# Editing a nanobody against a CoA-binding domain protein

The nanobody in this study covers a patch of a CoA-binding domain-containing protein formed by two helices and their neighboring loops. The helices offer small and hydrophobic side chains, mixed with longer polar ones, while the loops expose backbone groups for hydrogen bonding.

The target sequence is: MDLAEQALTDAKTIAVVGLSRNPGKASHGVAMQLQKAGFRIIPVNPDADELLGEKVYRSLTDIPEPVDLVDVFRPAEFTPEIARQAVAIGAKTLWLQQDIVSAEAREIAESAGLTYIEDRCTAVVRTLARITKP

The starting nanobody is: QLQLVESGGGLVQPGGSLRLSCEASGFTFSGEWMAWYRQAPGKQRELVAFIYGEDLTTYADSVKGRFTISRDNAKNTVYLQMNSLRPEDTAIYYCAKIEFGASLGDIIYWGKGTPVTVSS

Here is the predicted structure of the unmutated complex.
């Protein structure tokens, strides 16, 4: 089982940073697919109040419950700050979505002991590994 | 009821191109995850590409830069443009619609397949 598969197998609660209200956007489709597969999805978005039936938070640090995996749909220049927040809230994994890579975010996450994954789609990994949550 | 009908396969020389089409019916196409898979003789069926919405496409490493998945929601059709074809691309290509689930797992609806042969 590769590192990305293991991270999703171990996670139950996923914070999705940059979850869009637009159903045509990748972040919306990925979050919805993970939710249908049984993950608890916590949306993080600057504007919306509710997405996918869940309360939306303005930042990771506003989330009042443990987060296992932080799934990031933001441009690379924003990812170092997101990595610092993921460390601060005690997440186990920082995952940058497909086409998002950041040497700085990797260093922050790995130096703090987080599992770090970049440039991969959580929904694709979940689908191919057939991961579900009860 | 739900149907996926592939077309566009055939015999092509190495370096050539083919465009596969998959016409879908029996479900609301525009909001669904669609995929192309392929199965070479003696091998397991493998992912070639996924598409969701307007901006999510994902490719197997072996086809990146050569293949392009796209969709036309008005025609309920998914396409696979295959360029710079190689003999190792020889396979039956399947259109797929994936219905996601929790404890019961996903259900994959397969098309009939369209054979592609790349032969020198």
């Amino acid at each position: 089982m590769d590192l990305a598969e293991q991270a999703l197998t171990d996670a139950k609660t996923i914070a999705v940073v940059g979850l869009s209200r637009n159903p045509g956007k990748a972040s919306h489709g990925v979050a919805m697919q993970l939710q249908k597969a049984g993950f608890r999805i916590i949306p993080v978005n600057p504007d919306a109040d509710e997405l996918l039936g869940e309360k939306v938070y303005r930042s990771l640090t506003d989330i009042p419950e443990p987060v296992d995996l932080v799934d990031v749909f933001r441009p690379a220049e924003f990812t170092p700050e997101i990595a610092r927040q993921a460390v601060a809230i005690g997440a186990k994994t920082l995952w940058l979505q497909q086409d998002i890579v950041s040497a700085e975010a990797r260093e922050i996450a790995e130096s703090a002991g987080l599992t770090y994954i970049e440039d991969r789609c959580t929904a694709v990994v979940r689908t191919l590994a057939r991961i579900t949550k009860p | 009821q739900l149907q996926l009908v592939e077309s566009g396969g055939g015999l092509v020389q190495p370096g050539g191109s083919l465009r596969l089409s998959c016409e879908a019916s029996g479900f609301t196409f525009s909001g669904e995850w669609m995929a192309w898979y392929r199965q070479a003789p003696g091998k397991q069926r493998e992912l070639v590409a996924f598409i969701y919405g307007e901006d999510l496409t994902t490719y197997a490493d072996s086809v990146k830069g050569r293949f392009t998945i796209s969709r036309d929601n008005a025609k309920n059709t998914v396409y696979l443009q295959m360029n710079s074809l190689r003999p190792e691309d020889t396979a039956i290509y399947y259109c797929a619609k994936i219905e996601f689930g929790a404890s019961l797992g996903d259900i994959i609806y397969w098309g009939k397949g369209t054979p592609v042969t790349v032969s020198s």

Numbering runs sequentially along each chain and follows no antibody scheme. The binder's three variable loops, CDR1, CDR2 and CDR3, supply most of the contacts. Each round edits the working design, the best variant so far. All structures and binding effects here are computed predictions, not laboratory measurements.

1. What happens when CDR2 takes phenylalanine 50 to tryptophan, tyrosine 52 to phenylalanine, glycine 53 to lysine and threonine 57 to serine? Phe50 rests on target Val124, Thr127 and Leu128, Tyr52 meets target Pro23 and Gly29, Gly53 grazes target Gly24, and the Thr57 backbone hydrogen-bonds to target Gln98. The set is computed to be strongly unfavorable. No reliable bound arrangement emerges, so contacts cannot explain the loss.

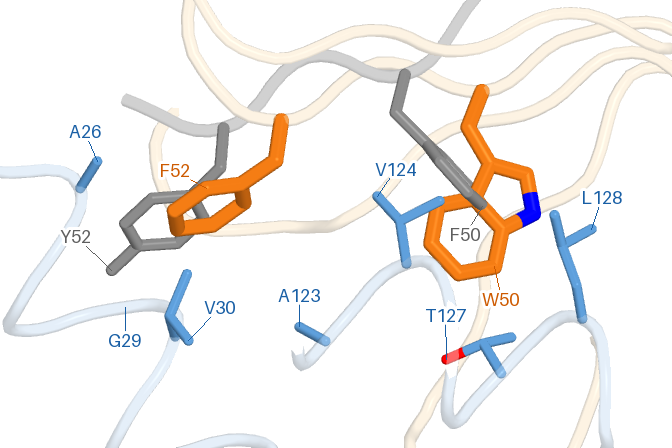
Phenylalanine 50 to tryptophan and tyrosine 52 to phenylalanine, with old side chains gray, new ones orange, and target residues including Gly29 and Val124 blue. Dashes in these pictures mark polar contacts in a single prediction; the text goes by what most predictions agree on, which may be fewer bonds.

2. How does leucine 56 to lysine fare? This CDR2 leucine lies against target Ala26 and Cys121. The edit is computed to be highly unfavorable. Lysine forms a salt bridge with target Asp99, but binder Tyr52 leaves target Pro23 and Gly29 for Gln98, Cys121 and Val124. The charge pair probably cannot repay the lost nonpolar packing and the rearrangement.

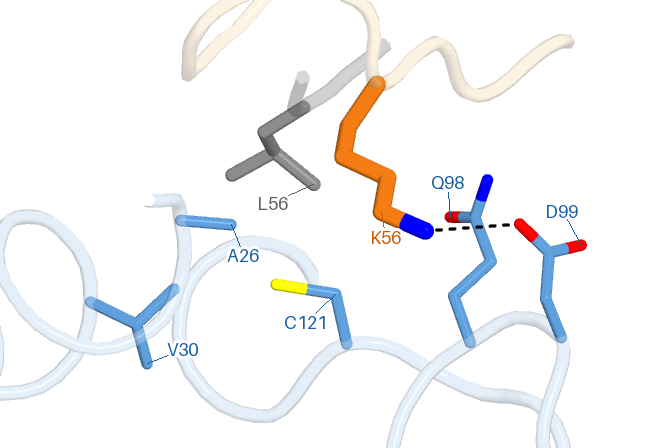
Leucine 56 to lysine, with target Ala26, Asp99 and Cys121.

3. What does tyrosine 52 to leucine do? The tyrosine hydrogen-bonds to the backbone of target Pro23 and covers Gly29. Replacing it is computed to be very unfavorable. Leucine still reaches Gly29 but has no hydroxyl for the bond, and binder Leu56 loses target Cys121. Hydrophobic contact alone seems insufficient here.

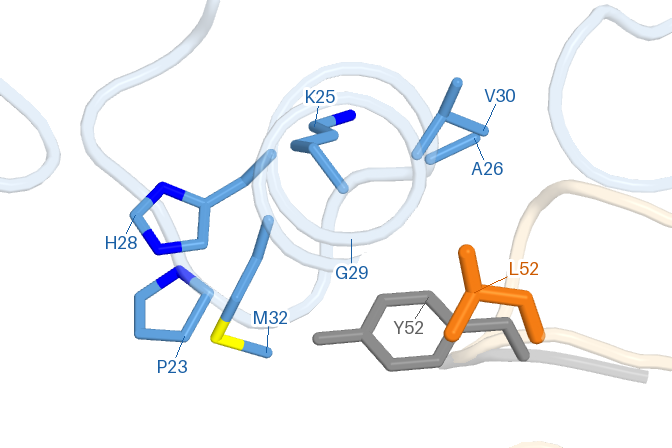
Tyrosine 52 to leucine, with target Pro23 and Gly29.

4. What follows from glycine 53 to leucine? The glycine only brushes target Gly24. This edit is computed to be unfavorable by a wide margin. Leucine adds only glancing contacts, while binder Tyr52 and Asp55 both lose hydrogen bonds to the target backbone. Glycine's small size or flexibility may let CDR2 position those neighbors.

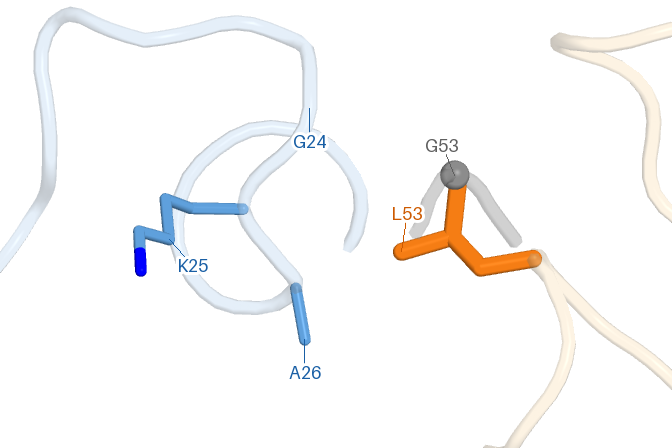
Glycine 53 to leucine, beside target Gly24, Lys25 and Ala26.

5. How does CDR3 respond to glycine 101 to tryptophan? Gly101 lightly touches target Lys36, Ala37 and Thr132. The edit is computed to be unfavorable. Tryptophan grazes only Lys36, and although binder Phe100 gains target Thr127, binder Ala102 loses its backbone hydrogen bond to Thr132. The large ring probably shifts the loop.

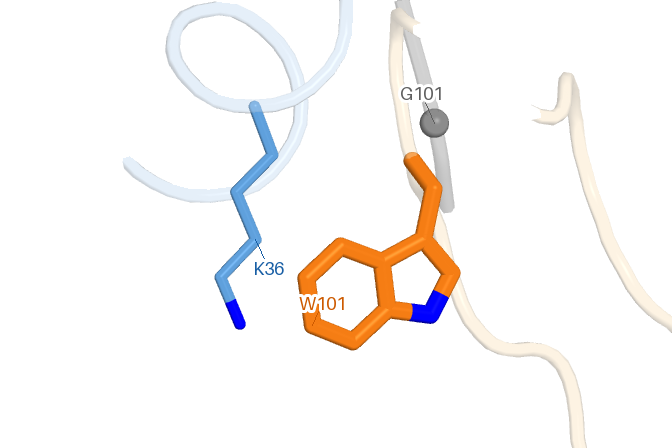
Glycine 101 to tryptophan, near target Lys36.

6. What about aspartate 55 to glutamine, threonine 58 to valine, phenylalanine 100 to methionine and alanine 102 to leucine? Asp55 hydrogen-bonds to the target's Ala26 backbone, Thr58 to its Gln98, and the Ala102 backbone to its Lys36 and Thr132, while Phe100 leans on its Gln33. Together the edits are computed to be strongly unfavorable. The new side chains keep some packing, but all those hydrogen bonds vanish, a plausible cause that cannot be pinned on one edit.

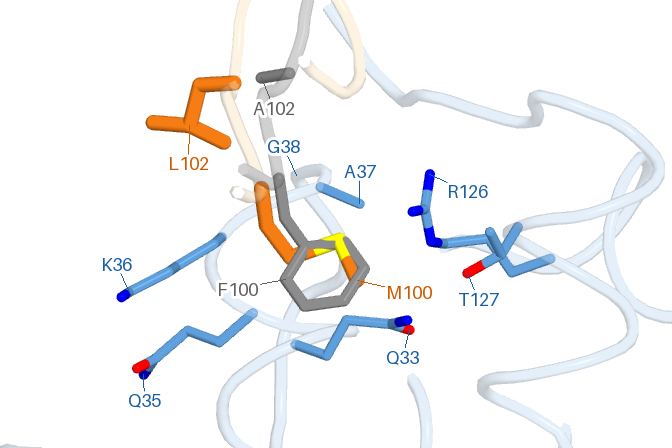
Alanine 102 to leucine and phenylalanine 100 to methionine, with target Gln33, Lys36 and Ala37.

7. What comes of aspartate 55 to tyrosine, glycine 101 to valine, alanine 102 to isoleucine and serine 103 to glutamine? Asp55 holds target Lys25 and Ala26, and the other three run along target Lys36, Ala37, Thr132 and Lys133. The combination is computed to be very unfavorable. Ile102 skims Lys36, and the other new residues make no lasting contact. Their combined bulk may keep the backbones apart.

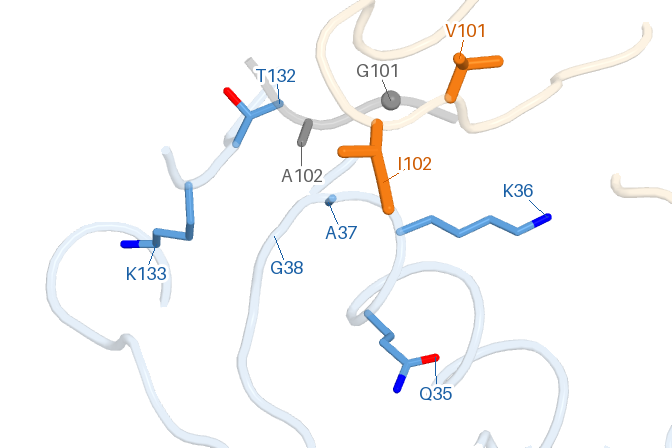
Alanine 102 to isoleucine and glycine 101 to valine, with target Lys36, Ala37 and Thr132.

8. What is the effect of serine 103 to alanine? The serine has faint contact with target Thr132 and Lys133. The edit is computed to be neutral, so the starting sequence remains the working design. Alanine makes no persistent contact, suggesting that the serine hydroxyl contributes little.

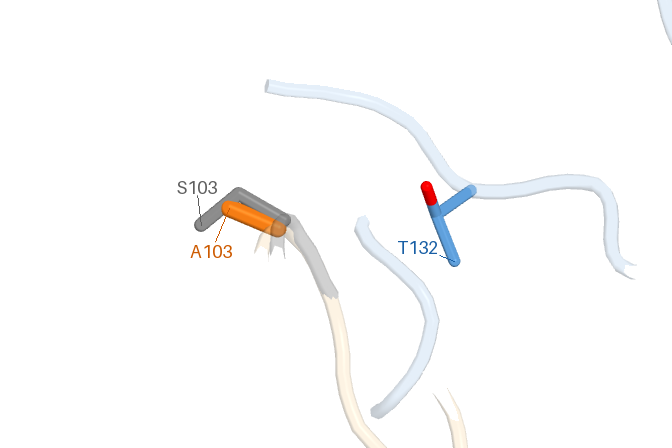
Serine 103 to alanine, near target Thr132.

9. How does isoleucine 108 to tyrosine fare? This CDR3 isoleucine has no regular partner on the target. The edit is computed to be favorable and joins the working design. Tyrosine just reaches target Thr127. Its longer side chain may fill out the interface edge or support the loop, though so light a contact hardly explains the gain.

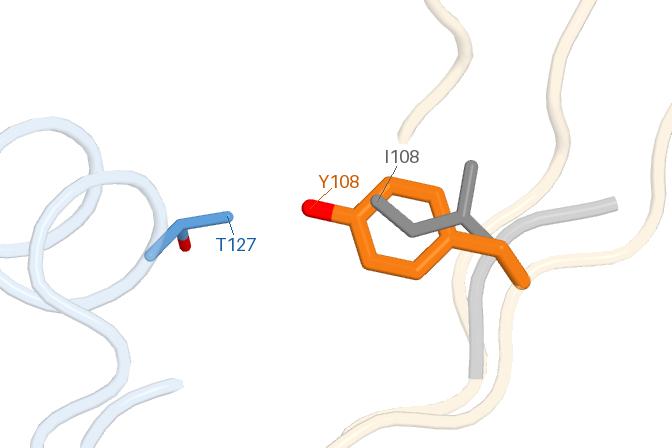
Isoleucine 108 to tyrosine, near target Thr127.

10. What happens with glycine 31 to asparagine, glutamate 54 to histidine, glycine 101 to arginine and tyrosine 108 to valine? Gly31 has no stable contact, Glu54 shares a backbone hydrogen bond with target Gly24, and Gly101 and Tyr108 brush the target around Lys36 and Thr127, respectively. The set is computed to be strongly unfavorable and is dropped. Asn31 gains target Pro23, but the Gly24 bond and position 108's contact disappear. Those losses may contribute, as may arginine's positive charge near Lys36.

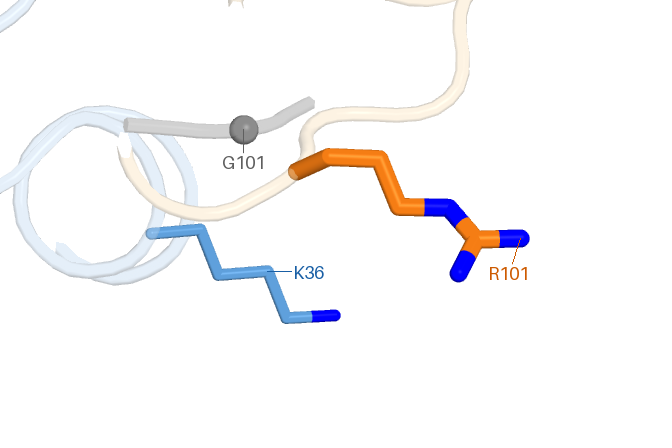
Glycine 101 to arginine, near target Lys36.

11. What does serine 103 to valine do? In the current working design, this serine has no consistent target contact. Valine is computed to be favorable and is kept. It only grazes target Pro134, leaving the reason uncertain. Since alanine is neutral here, the branched, nonpolar side chain may matter more than removal of the hydroxyl.

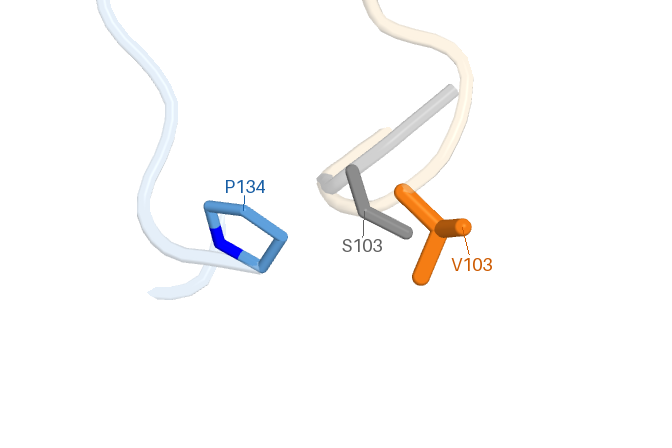
Serine 103 to valine, near target Pro134.

12. What about tyrosine 52 to glutamine, isoleucine 98 to leucine, phenylalanine 100 to tyrosine and valine 103 to phenylalanine? Tyr52 engages target Pro23 and Gly29, Phe100 meets target Gln33, and Ile98 and Val103 skim target Thr127 and Pro134, respectively. The result is computed to be highly unfavorable and is discarded. Tyr100 gains a hydrogen bond to Gln33, but binder positions 52 and 54 lose their bonds to the target backbone, and Phe103 has no lasting contact. Losing Tyr52 is a likely contributor, given round 3.

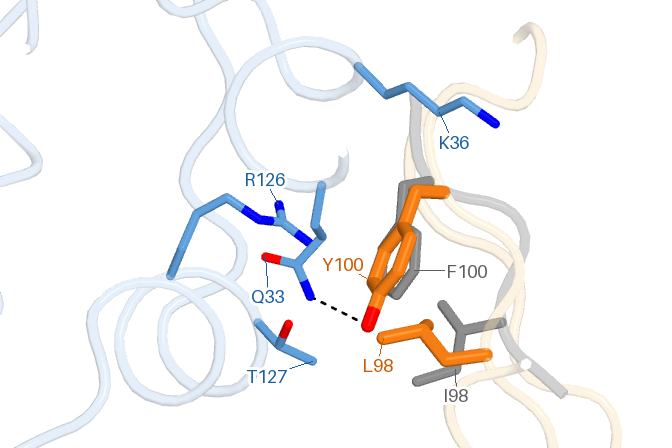
Phenylalanine 100 to tyrosine and isoleucine 98 to leucine, with target Gln33, Arg126 and Thr127.

13. What follows from glycine 31 to phenylalanine, tryptophan 33 to phenylalanine, threonine 57 to serine and threonine 58 to valine? Gly31 lacks a partner, Trp33 covers target Gly29, Val30, Gln33 and Ala123, and both threonines hydrogen-bond to target Gln98. Overall the set is computed to be neutral and is not kept. Phe31 settles on target Pro23 and Gly24, and Ser57 retains the backbone bond, but Phe33 covers less and Val58 loses its hydrogen bond. Gains and losses may cancel.

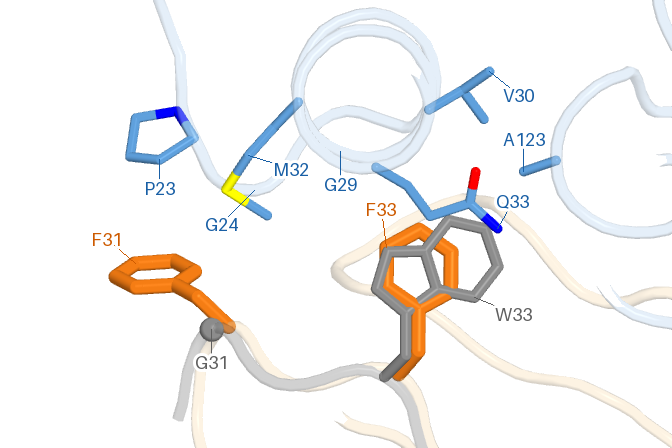
Tryptophan 33 and glycine 31 each to phenylalanine, with target Pro23, Gly24, Gly29 and Gln33.

14. What comes of phenylalanine 29 to isoleucine, glycine 31 to tyrosine, phenylalanine 100 to histidine and aspartate 106 to asparagine? The first two, in CDR1, have no stable target contact, Phe100 rests on target Gln33, and Asp106 forms a salt bridge with target Arg126. The set is computed to be favorable, and all four edits carry forward. Ile29 stays off the target, Tyr31 covers target Pro23 and Gly24, and His100 adds a hydrogen bond to Gln33. Asn106 trades the salt bridge for hydrogen bonds to Arg126 and the target's Thr127 backbone. Wider coverage and new polar contacts probably help, but no edit can be credited alone.

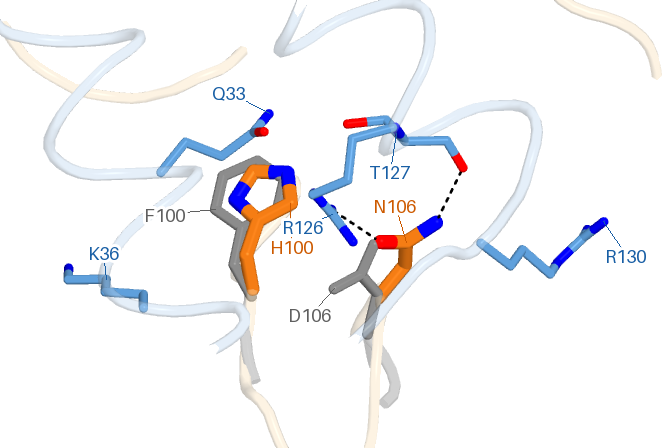
Phenylalanine 100 to histidine and aspartate 106 to asparagine, with target Gln33, Arg126 and Thr127.

15. What is the effect of alanine 102 to serine? The alanine sits against target Ala37, and its backbone hydrogen-bonds to target Lys36 and Thr132. The edit is computed to be neutral, so alanine stays. Serine keeps all these contacts, presumably because it is also small and the bonds use the main chain.

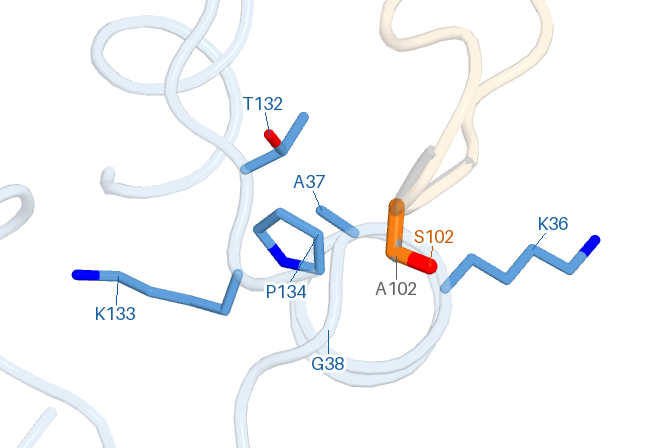
Alanine 102 to serine, with target Lys36, Ala37 and Thr132.

The best design overall comes from round 14 and is computed to be far more favorable than the start. It carries Ile29, Tyr31, His100, Val103, Asn106 and Tyr108, and its interface is predicted with confidence.

Its sequence is: QLQLVESGGGLVQPGGSLRLSCEASGFTISYEWMAWYRQAPGKQRELVAFIYGEDLTTYADSVKGRFTISRDNAKNTVYLQMNSLRPEDTAIYYCAKIEHGAVLGNIYYWGKGTPVTVSS

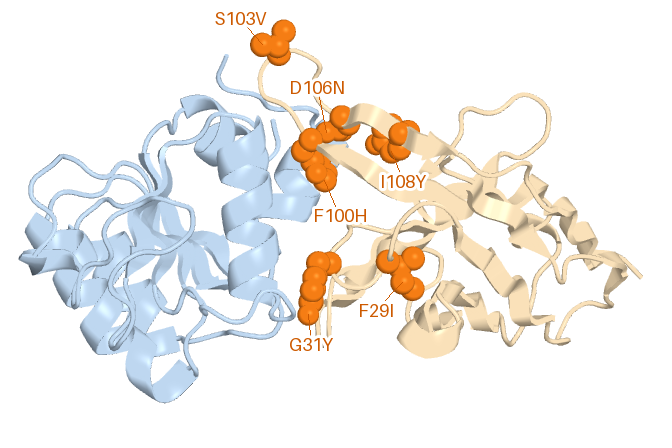
The final complex, with the target pale blue, the binder pale orange, and side chains that differ from the start as orange spheres.

Against this target, the predictions favor a hydrophobic center bordered by hydrogen bonds, many to the target's backbone. Binder Trp33, Leu47 and Phe50 cover the helices. In CDR2, the preferred pattern is tyrosine at 52 for both packing and hydrogen bonding, glycine at 53 and nonpolar leucine at 56, with positions 54, 55, 57 and 58 supplying polar contacts. In CDR3, it is glycine at 101, alanine or serine at 102, valine at 103 and tyrosine at 108. An aromatic ring at 31 and hydrogen-bonding side chains at 100 and 106 are favored as a group, alongside Ile29.

The predictions argue against lysine at 56, bulk at 53 or 101, and combinations that put a large side chain at 102. A new salt bridge or extra packing is not expected to help binding if it costs the hydrogen bonds that seat CDR2 on the target's backbone.